# Substitutions in a minibinder against a HigB family toxin

A leucine near the target's N-terminus lay beneath a cluster of nonpolar binder side chains, on a helical surface edged with lysines. The target was a type II toxin-antitoxin system HigB family toxin from Bacteroidota, and the binder a 64-residue minibinder. All structures and binding effects here were model predictions, and experiments might show otherwise.

Target sequence: MRIINLGVLTKHIKKNRGNTKLVKEIKDLVQTLETSNWFSEEDIKKVRPDADRVNPIGCYFFNIHYDRTLILIEINNGEAEILWCGSHQSYDRTFKNNKVTIRRWLLERKIIKK

Starting binder: PSRYRSFPEFRALLRRLAEEARRQGGGDSDEEEEDIDMVVAIFYPDFAPEYLRERARRRARAAQ

Computed backbone of the complex, before any changes:
Amino acid sequence: MRIINLGVLTKHIKKNRGNTKLVKEIKDLVQTLETSNWFSEEDIKKVRPDADRVNPIGCYFFNIHYDRTLILIEINNGEAEILWCGSHQSYDRTFKNNKVTIRRWLLERKIIKK
Amino acid sequence: PSRYRSFPEFRALLRRLAEEARRQGGGDSDEEEEDIDMVVAIFYPDFAPEYLRERARRRARAAQ
């Protein structure tokens, strides 16, 4: 798949340079995205069982070591857009483990429409 | 291995990365270049030598 906004992941790596396991898992996720051709959520979960679909448009959280990244998987276009990356604490603060809050976050950024 | 087969195909990705960096509020061309260098070094190390040679050529031309 084509990956959009890789800079989101590199900025997170800059903040966490000493965390080699995090960096390796980010690299592994990027390689998985690049080499994958997914047509359904089932295809995604076969390769990444940790994928958590949080919006019907195709937004998924993935685990990277102890951190998380939010990715929009556009099956029809073959594109993966990196929307957000952060620590577990940043995830809790930003999204509050709540679908309504996640939907609002997506609306504010015009990723989805009313 | 990368899904990109050749450096010309990889250059299309580099143009996209430059556009993305500008949209994310990176108005500084030096910081934009550093971000792209990091993407290449971390995710596409096989293309790093040719990427760096082309960057050196661009810098040499800009200095004339």

Binder helix 2 presented D35, M38, V39, I42 and F43 to the target's helices, with Y44 following in a loop. Binder helix 1 met target I4 and N5. Each mutant was compared with the template, the best design up to that point.

## M38I

Predicted affinity following M38I was about the same as the template's. In helix 2, methionine had packed against target T10, I13 and K14. Isoleucine kept T10 and K14, while binder F43 picked up I13, so a shorter nonpolar side chain seemed adequate. The template was unchanged.

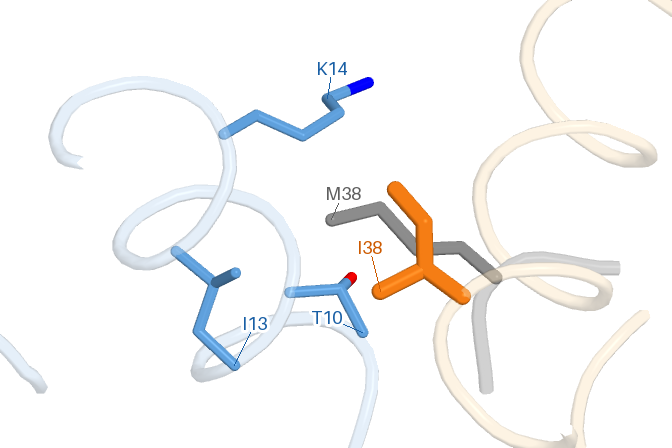
M38I beside target T10, I13 and K14, with the old side chain gray, the new one orange and target residues blue. Dashes in these pictures mark polar contacts in a single prediction; the text goes by what most predictions agree on, which may be fewer bonds.

## V39T

The V39T mutant was predicted to bind far more tightly than the template. Valine, in helix 2, had rested on target L6 and T10. Threonine, nearly the same shape, kept L6 and hydrogen-bonded to T10. Adding a polar partner without giving up the leucine probably explained the gain. V39T became the template.

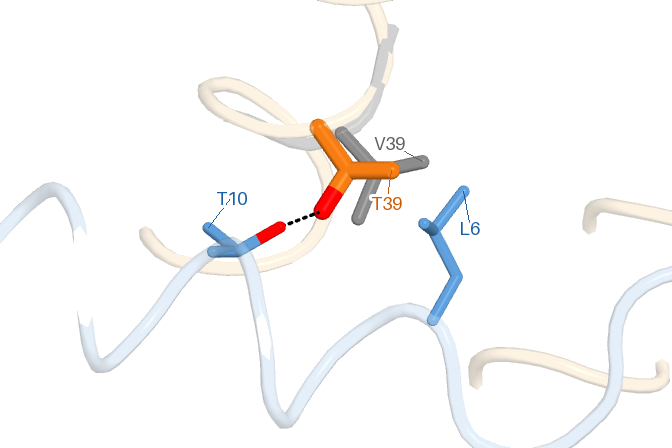
V39T with target L6 and T10.

## E20A/E31K/M38N

E20A/E31K/M38N came back with predicted affinity far down, and was discarded. The pose shifted. In helix 1, A20 lost the glutamate's packing on target I4 and its hydrogen bond to the N5 backbone. In helix 2, K31 lost a marginal contact with target K14, and polar N38 kept K14 but not T10 or I13. Binder E34 and D35 also lost salt bridges. No single substitution could be blamed.

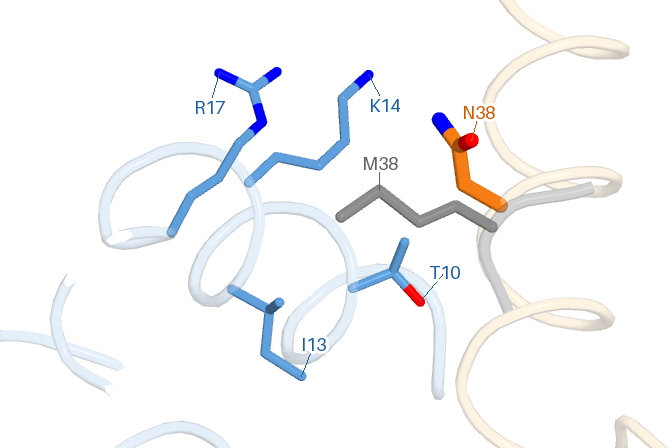
M38N with target T10, I13, K14 and R17.

## D35T

Predicted binding dropped sharply with D35T, which was not kept. The helix 2 aspartate had formed salt bridges with target K11 and K14, which neutral threonine could not replace. The mutant could not be placed reliably on the target, suggesting that this template depended on the charge pairing.

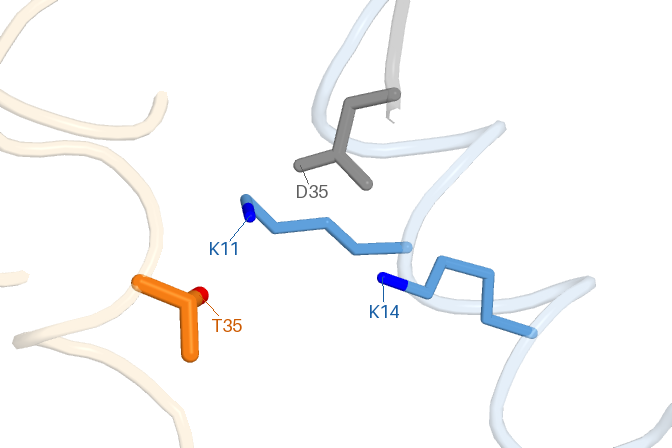
D35T, laid onto the template's pose, with target K11 and K14.

## I42P

I42P rendered the binder much weaker in the prediction, and was rejected. Isoleucine had lain against target I13 and K27, and the mutant had no dependable bound structure. Proline lacks a backbone NH and may have distorted helix 2, besides removing that packing.

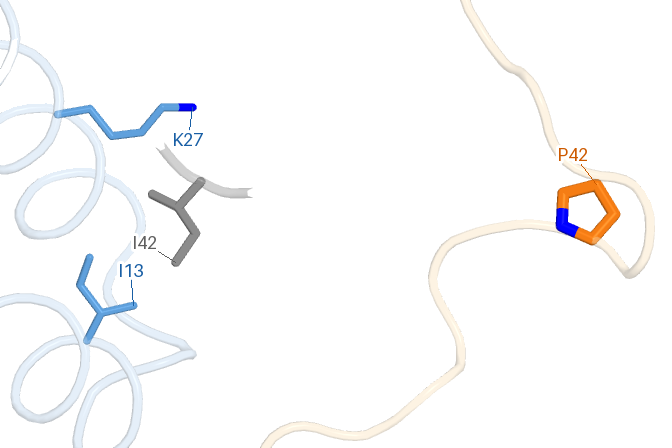
I42P, laid onto the template's pose, with target I13 and K27.

## D35T/T39V/I42E

Modelled affinity was roughly maintained following D35T/T39V/I42E, and the template stayed. Within helix 2, T35 gave up the lysine salt bridges and V39 lost the hydrogen bond to target T10. However, E42 kept the packing on target I13 and K27 and added salt bridges to R17 and K27, while binder F43 spread onto target L9, T10 and I13.

D35T and valine at 39 had each been unfavorable alone, so glutamate at 42 apparently compensated.

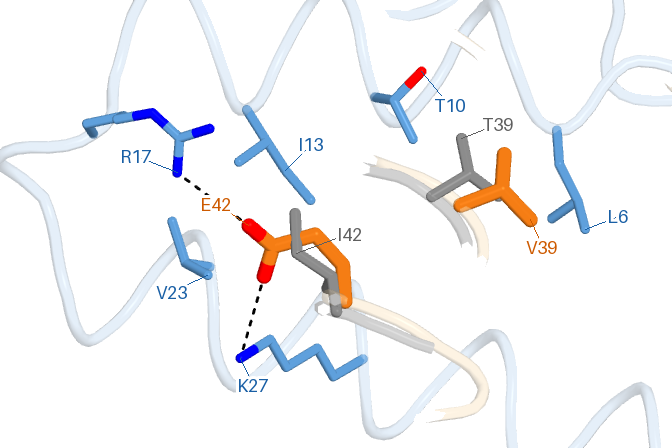
I42E and T39V with target L6, T10, I13, R17 and K27.

## A12P/D35E/A62R

The A12P/D35E/A62R mutant was predicted to bind more tightly than the template. Positions 12 (helix 1) and 62 (helix 3) had no lasting target contact before or after. The longer E35 kept the salt bridge to target K11, gave up the one to K14, and packed against G7, T10 and K11. That closer fit was a plausible cause, though it was not isolated. All three substitutions entered the template.

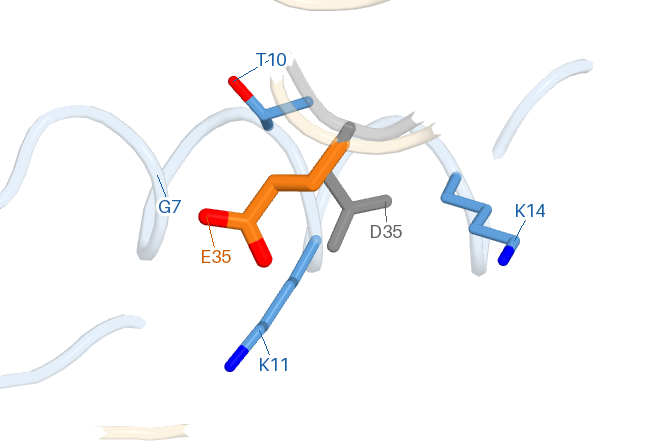
D35E with target G7, T10, K11 and K14.

## E35D/M38D/T39V

E35D/M38D/T39V registered a large fall in predicted affinity and was dropped. Along helix 2, D35 only grazed target K11, and V39 again lacked the hydrogen bond to T10. D38 still contacted target T10 and K14 and gained a salt bridge to K14, but this evidently did not offset the losses. Its own effect remained unknown.

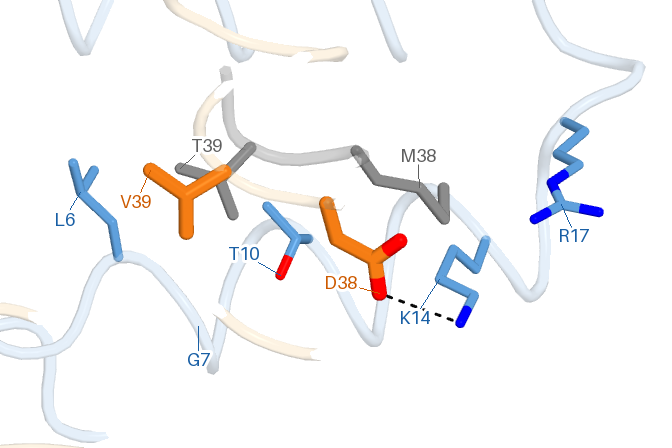
M38D and T39V with target L6, G7, T10, K14 and R17.

## Q24N/E35D/I42D

Given Q24N/E35D/I42D, computed binding fell steeply, so the template stood. In helix 1, N24 lost the glutamine's hydrogen bond to target N5. D35 traded its contacts with target G7, T10 and K11 for a salt bridge to K14. D42 paired with target R17 and still touched K27, but left I13. Each side chain was smaller than before, and the lost reach may have outweighed the new charge pairs.

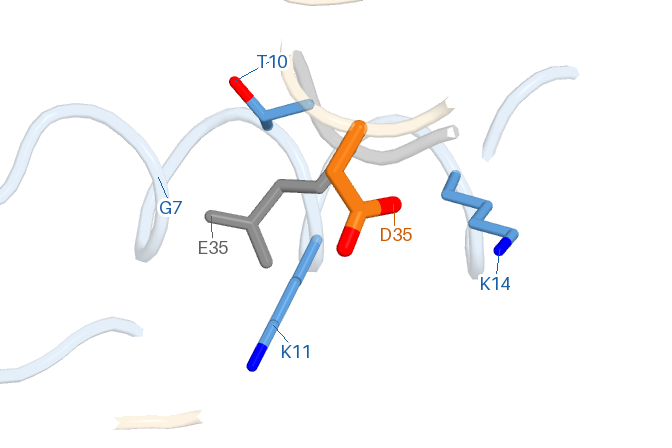
E35D with target G7, T10, K11 and K14.

## Q24E/E35N/F43L

Q24E/E35N/F43L made the binder weaker in the model and was not retained. E24 exchanged the hydrogen bond to target N5 for a salt bridge to K11, while neutral N35 lost its own K11 bridge. At the end of helix 2, L43 kept target L6 and K27 but no longer reached I26 or V30. Leucine probably underfilled this hydrophobic patch, although the other substitutions could have contributed.

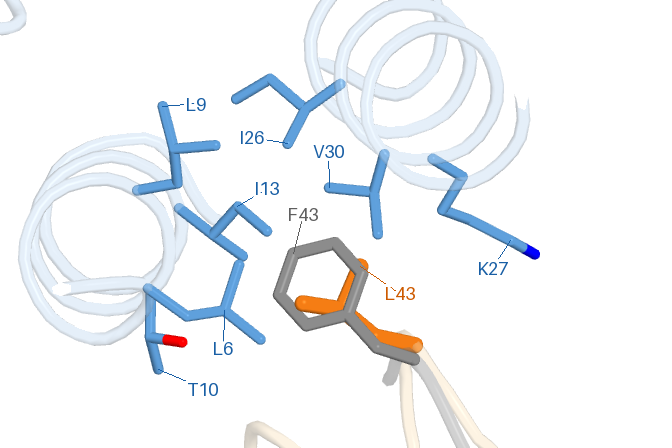
F43L with target L6, I26, K27, V30 and their neighbors.

## P1Q/F10L/I42V

Predicted affinity decreased following P1Q/F10L/I42V, and the template was kept. The N-terminal Q1 lost proline's faint contacts with target Q31 and T35. Position 10, in helix 1, stayed off the interface. V42 held target K27 but lost I13. That lost packing was one possible cause, and altered packing within the binder around L10 was another.

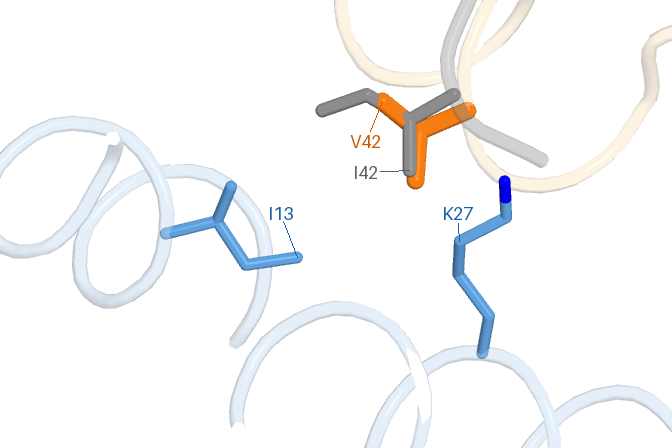
I42V with target I13 and K27.

## R3Q/Q24N/I42T

The R3Q/Q24N/I42T mutant and the template were predicted to bind about equally, so nothing was carried forward. In the N-terminal loop, arginine had packed on target E34, whereas Q3 hydrogen-bonded to E34 and the M1 backbone. N24 lost the hydrogen bond to target N5. T42, like valine, kept only target K27, but binder M38 regained I13. These gains may have balanced the losses.

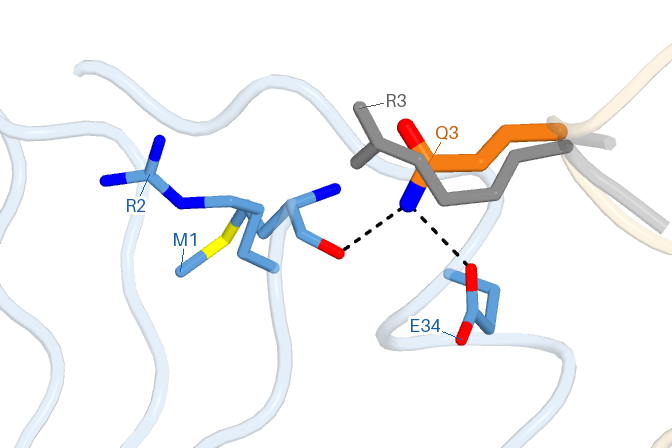
R3Q with target M1, R2 and E34.

## G26D

G26D left predicted affinity flat and was not adopted. The position lay in the loop between helices 1 and 2, where neither glycine nor aspartate had a persistent target contact. The added charge presumably faced solvent.

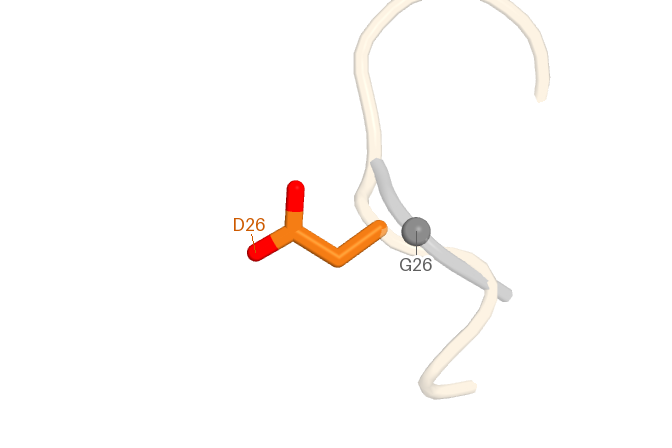
G26D, with no target residue close enough to be drawn.

## Y44I

With Y44I, predicted binding fell a long way, and the mutant was discarded. The loop tyrosine had packed against target L6 and E34 and hydrogen-bonded to E34. With isoleucine, the binding mode became uncertain. Hydrophobicity alone seemed insufficient, though the roles of the ring and the hydroxyl were not separated.

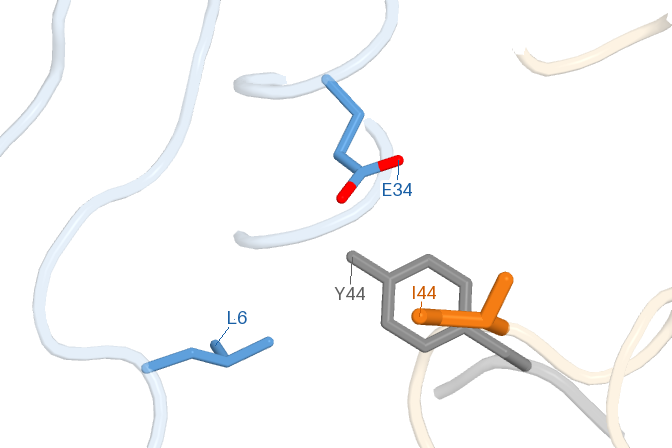
Y44I, laid onto the template's pose, with target L6 and E34.

## R3I/L13F/I36V

R3I/L13F/I36V rendered the binder stronger in the prediction. In the N-terminal loop, I3 kept the packing on target E34 and extended it to T35. In helix 1, F13 just reached target I3 and L6, which leucine had not. Position 36, in helix 2, stayed away from the target. Extra nonpolar contact may have helped, but the credit could not be divided. All three joined the template.

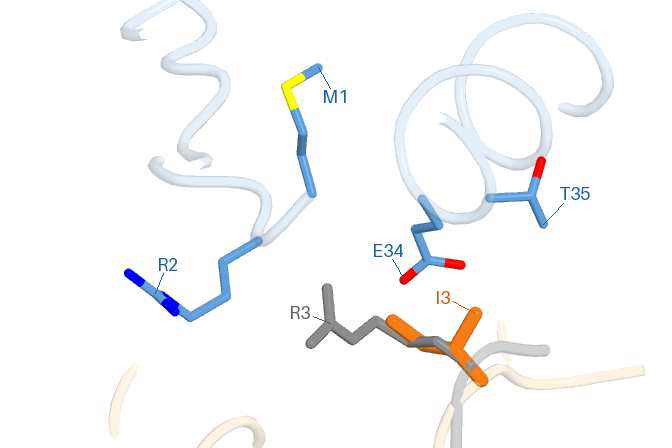
R3I with target M1, R2, E34 and T35.

## I3A/E34Q/M38I

Modelled affinity decreased following I3A/E34Q/M38I, leaving the template in place. The smaller A3 kept target E34 but lost T35. In helix 2, neutral Q34 lost the salt bridge to target K14, while I38 retained T10 and K14. Because M38I alone had been neutral in the starting design, the other two substitutions were the likelier causes.

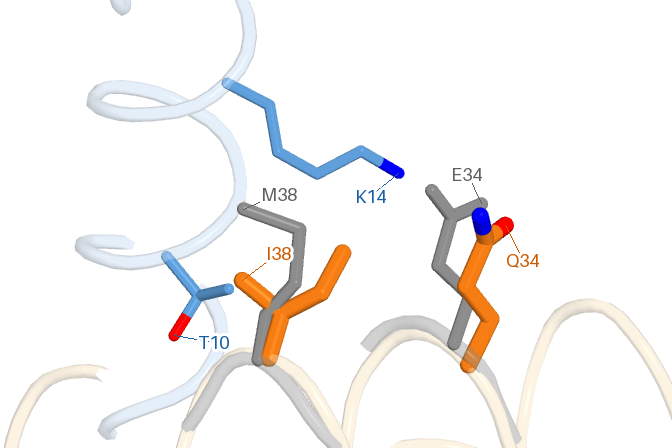
M38I and E34Q with target T10 and K14.

## What the predictions favored

The best design carried R3I/A12P/L13F/D35E/I36V/V39T/A62R. It had a confidently modelled interface and was predicted to bind far better than the start.

Final binder: PSIYRSFPEFRPFLRRLAEEARRQGGGDSDEEEEEVDMTVAIFYPDFAPEYLRERARRRARRAQ

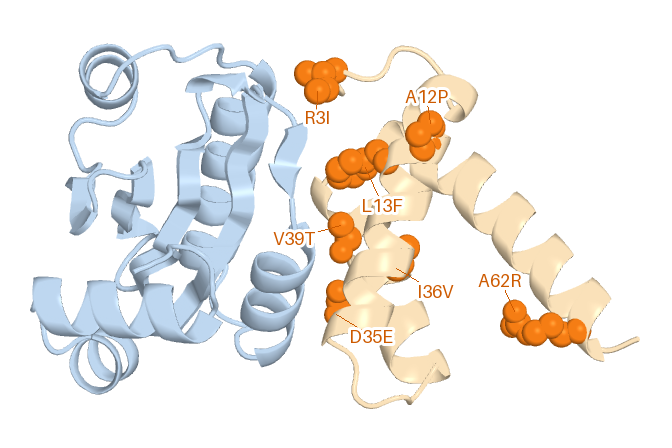
The final complex, with the target pale blue, the binder pale orange and side chains that differ from the start as orange spheres.

The predictions favored a nonpolar core with well-placed polar partners. The clearest single-substitution evidence supported threonine at binder position 39, covering target L6 while hydrogen-bonding to T10, and tyrosine at 44, spanning target L6 and E34. Combined mutants suggested keeping a large aromatic at 43, over target L6, I13, I26, K27 and V30.

Around that core, the model favored acids at binder positions 34 and 35, facing target K14 and K11, with glutamate apparently the better fit at 35. Position 38 accepted methionine or isoleucine. Position 42 suited isoleucine or glutamate, both able to reach target I13 and K27, although threonine was tolerated in one combination. Isoleucine at 3, against target E34 and T35, and glutamate at 20, against target I4 and N5, had less direct support.

The predictions argued against proline at 42, isoleucine at 44, and removing the charge at 35 without compensation. More tentatively, they disfavored short polar residues at 38 and aspartate at 42, even where these gained a salt bridge.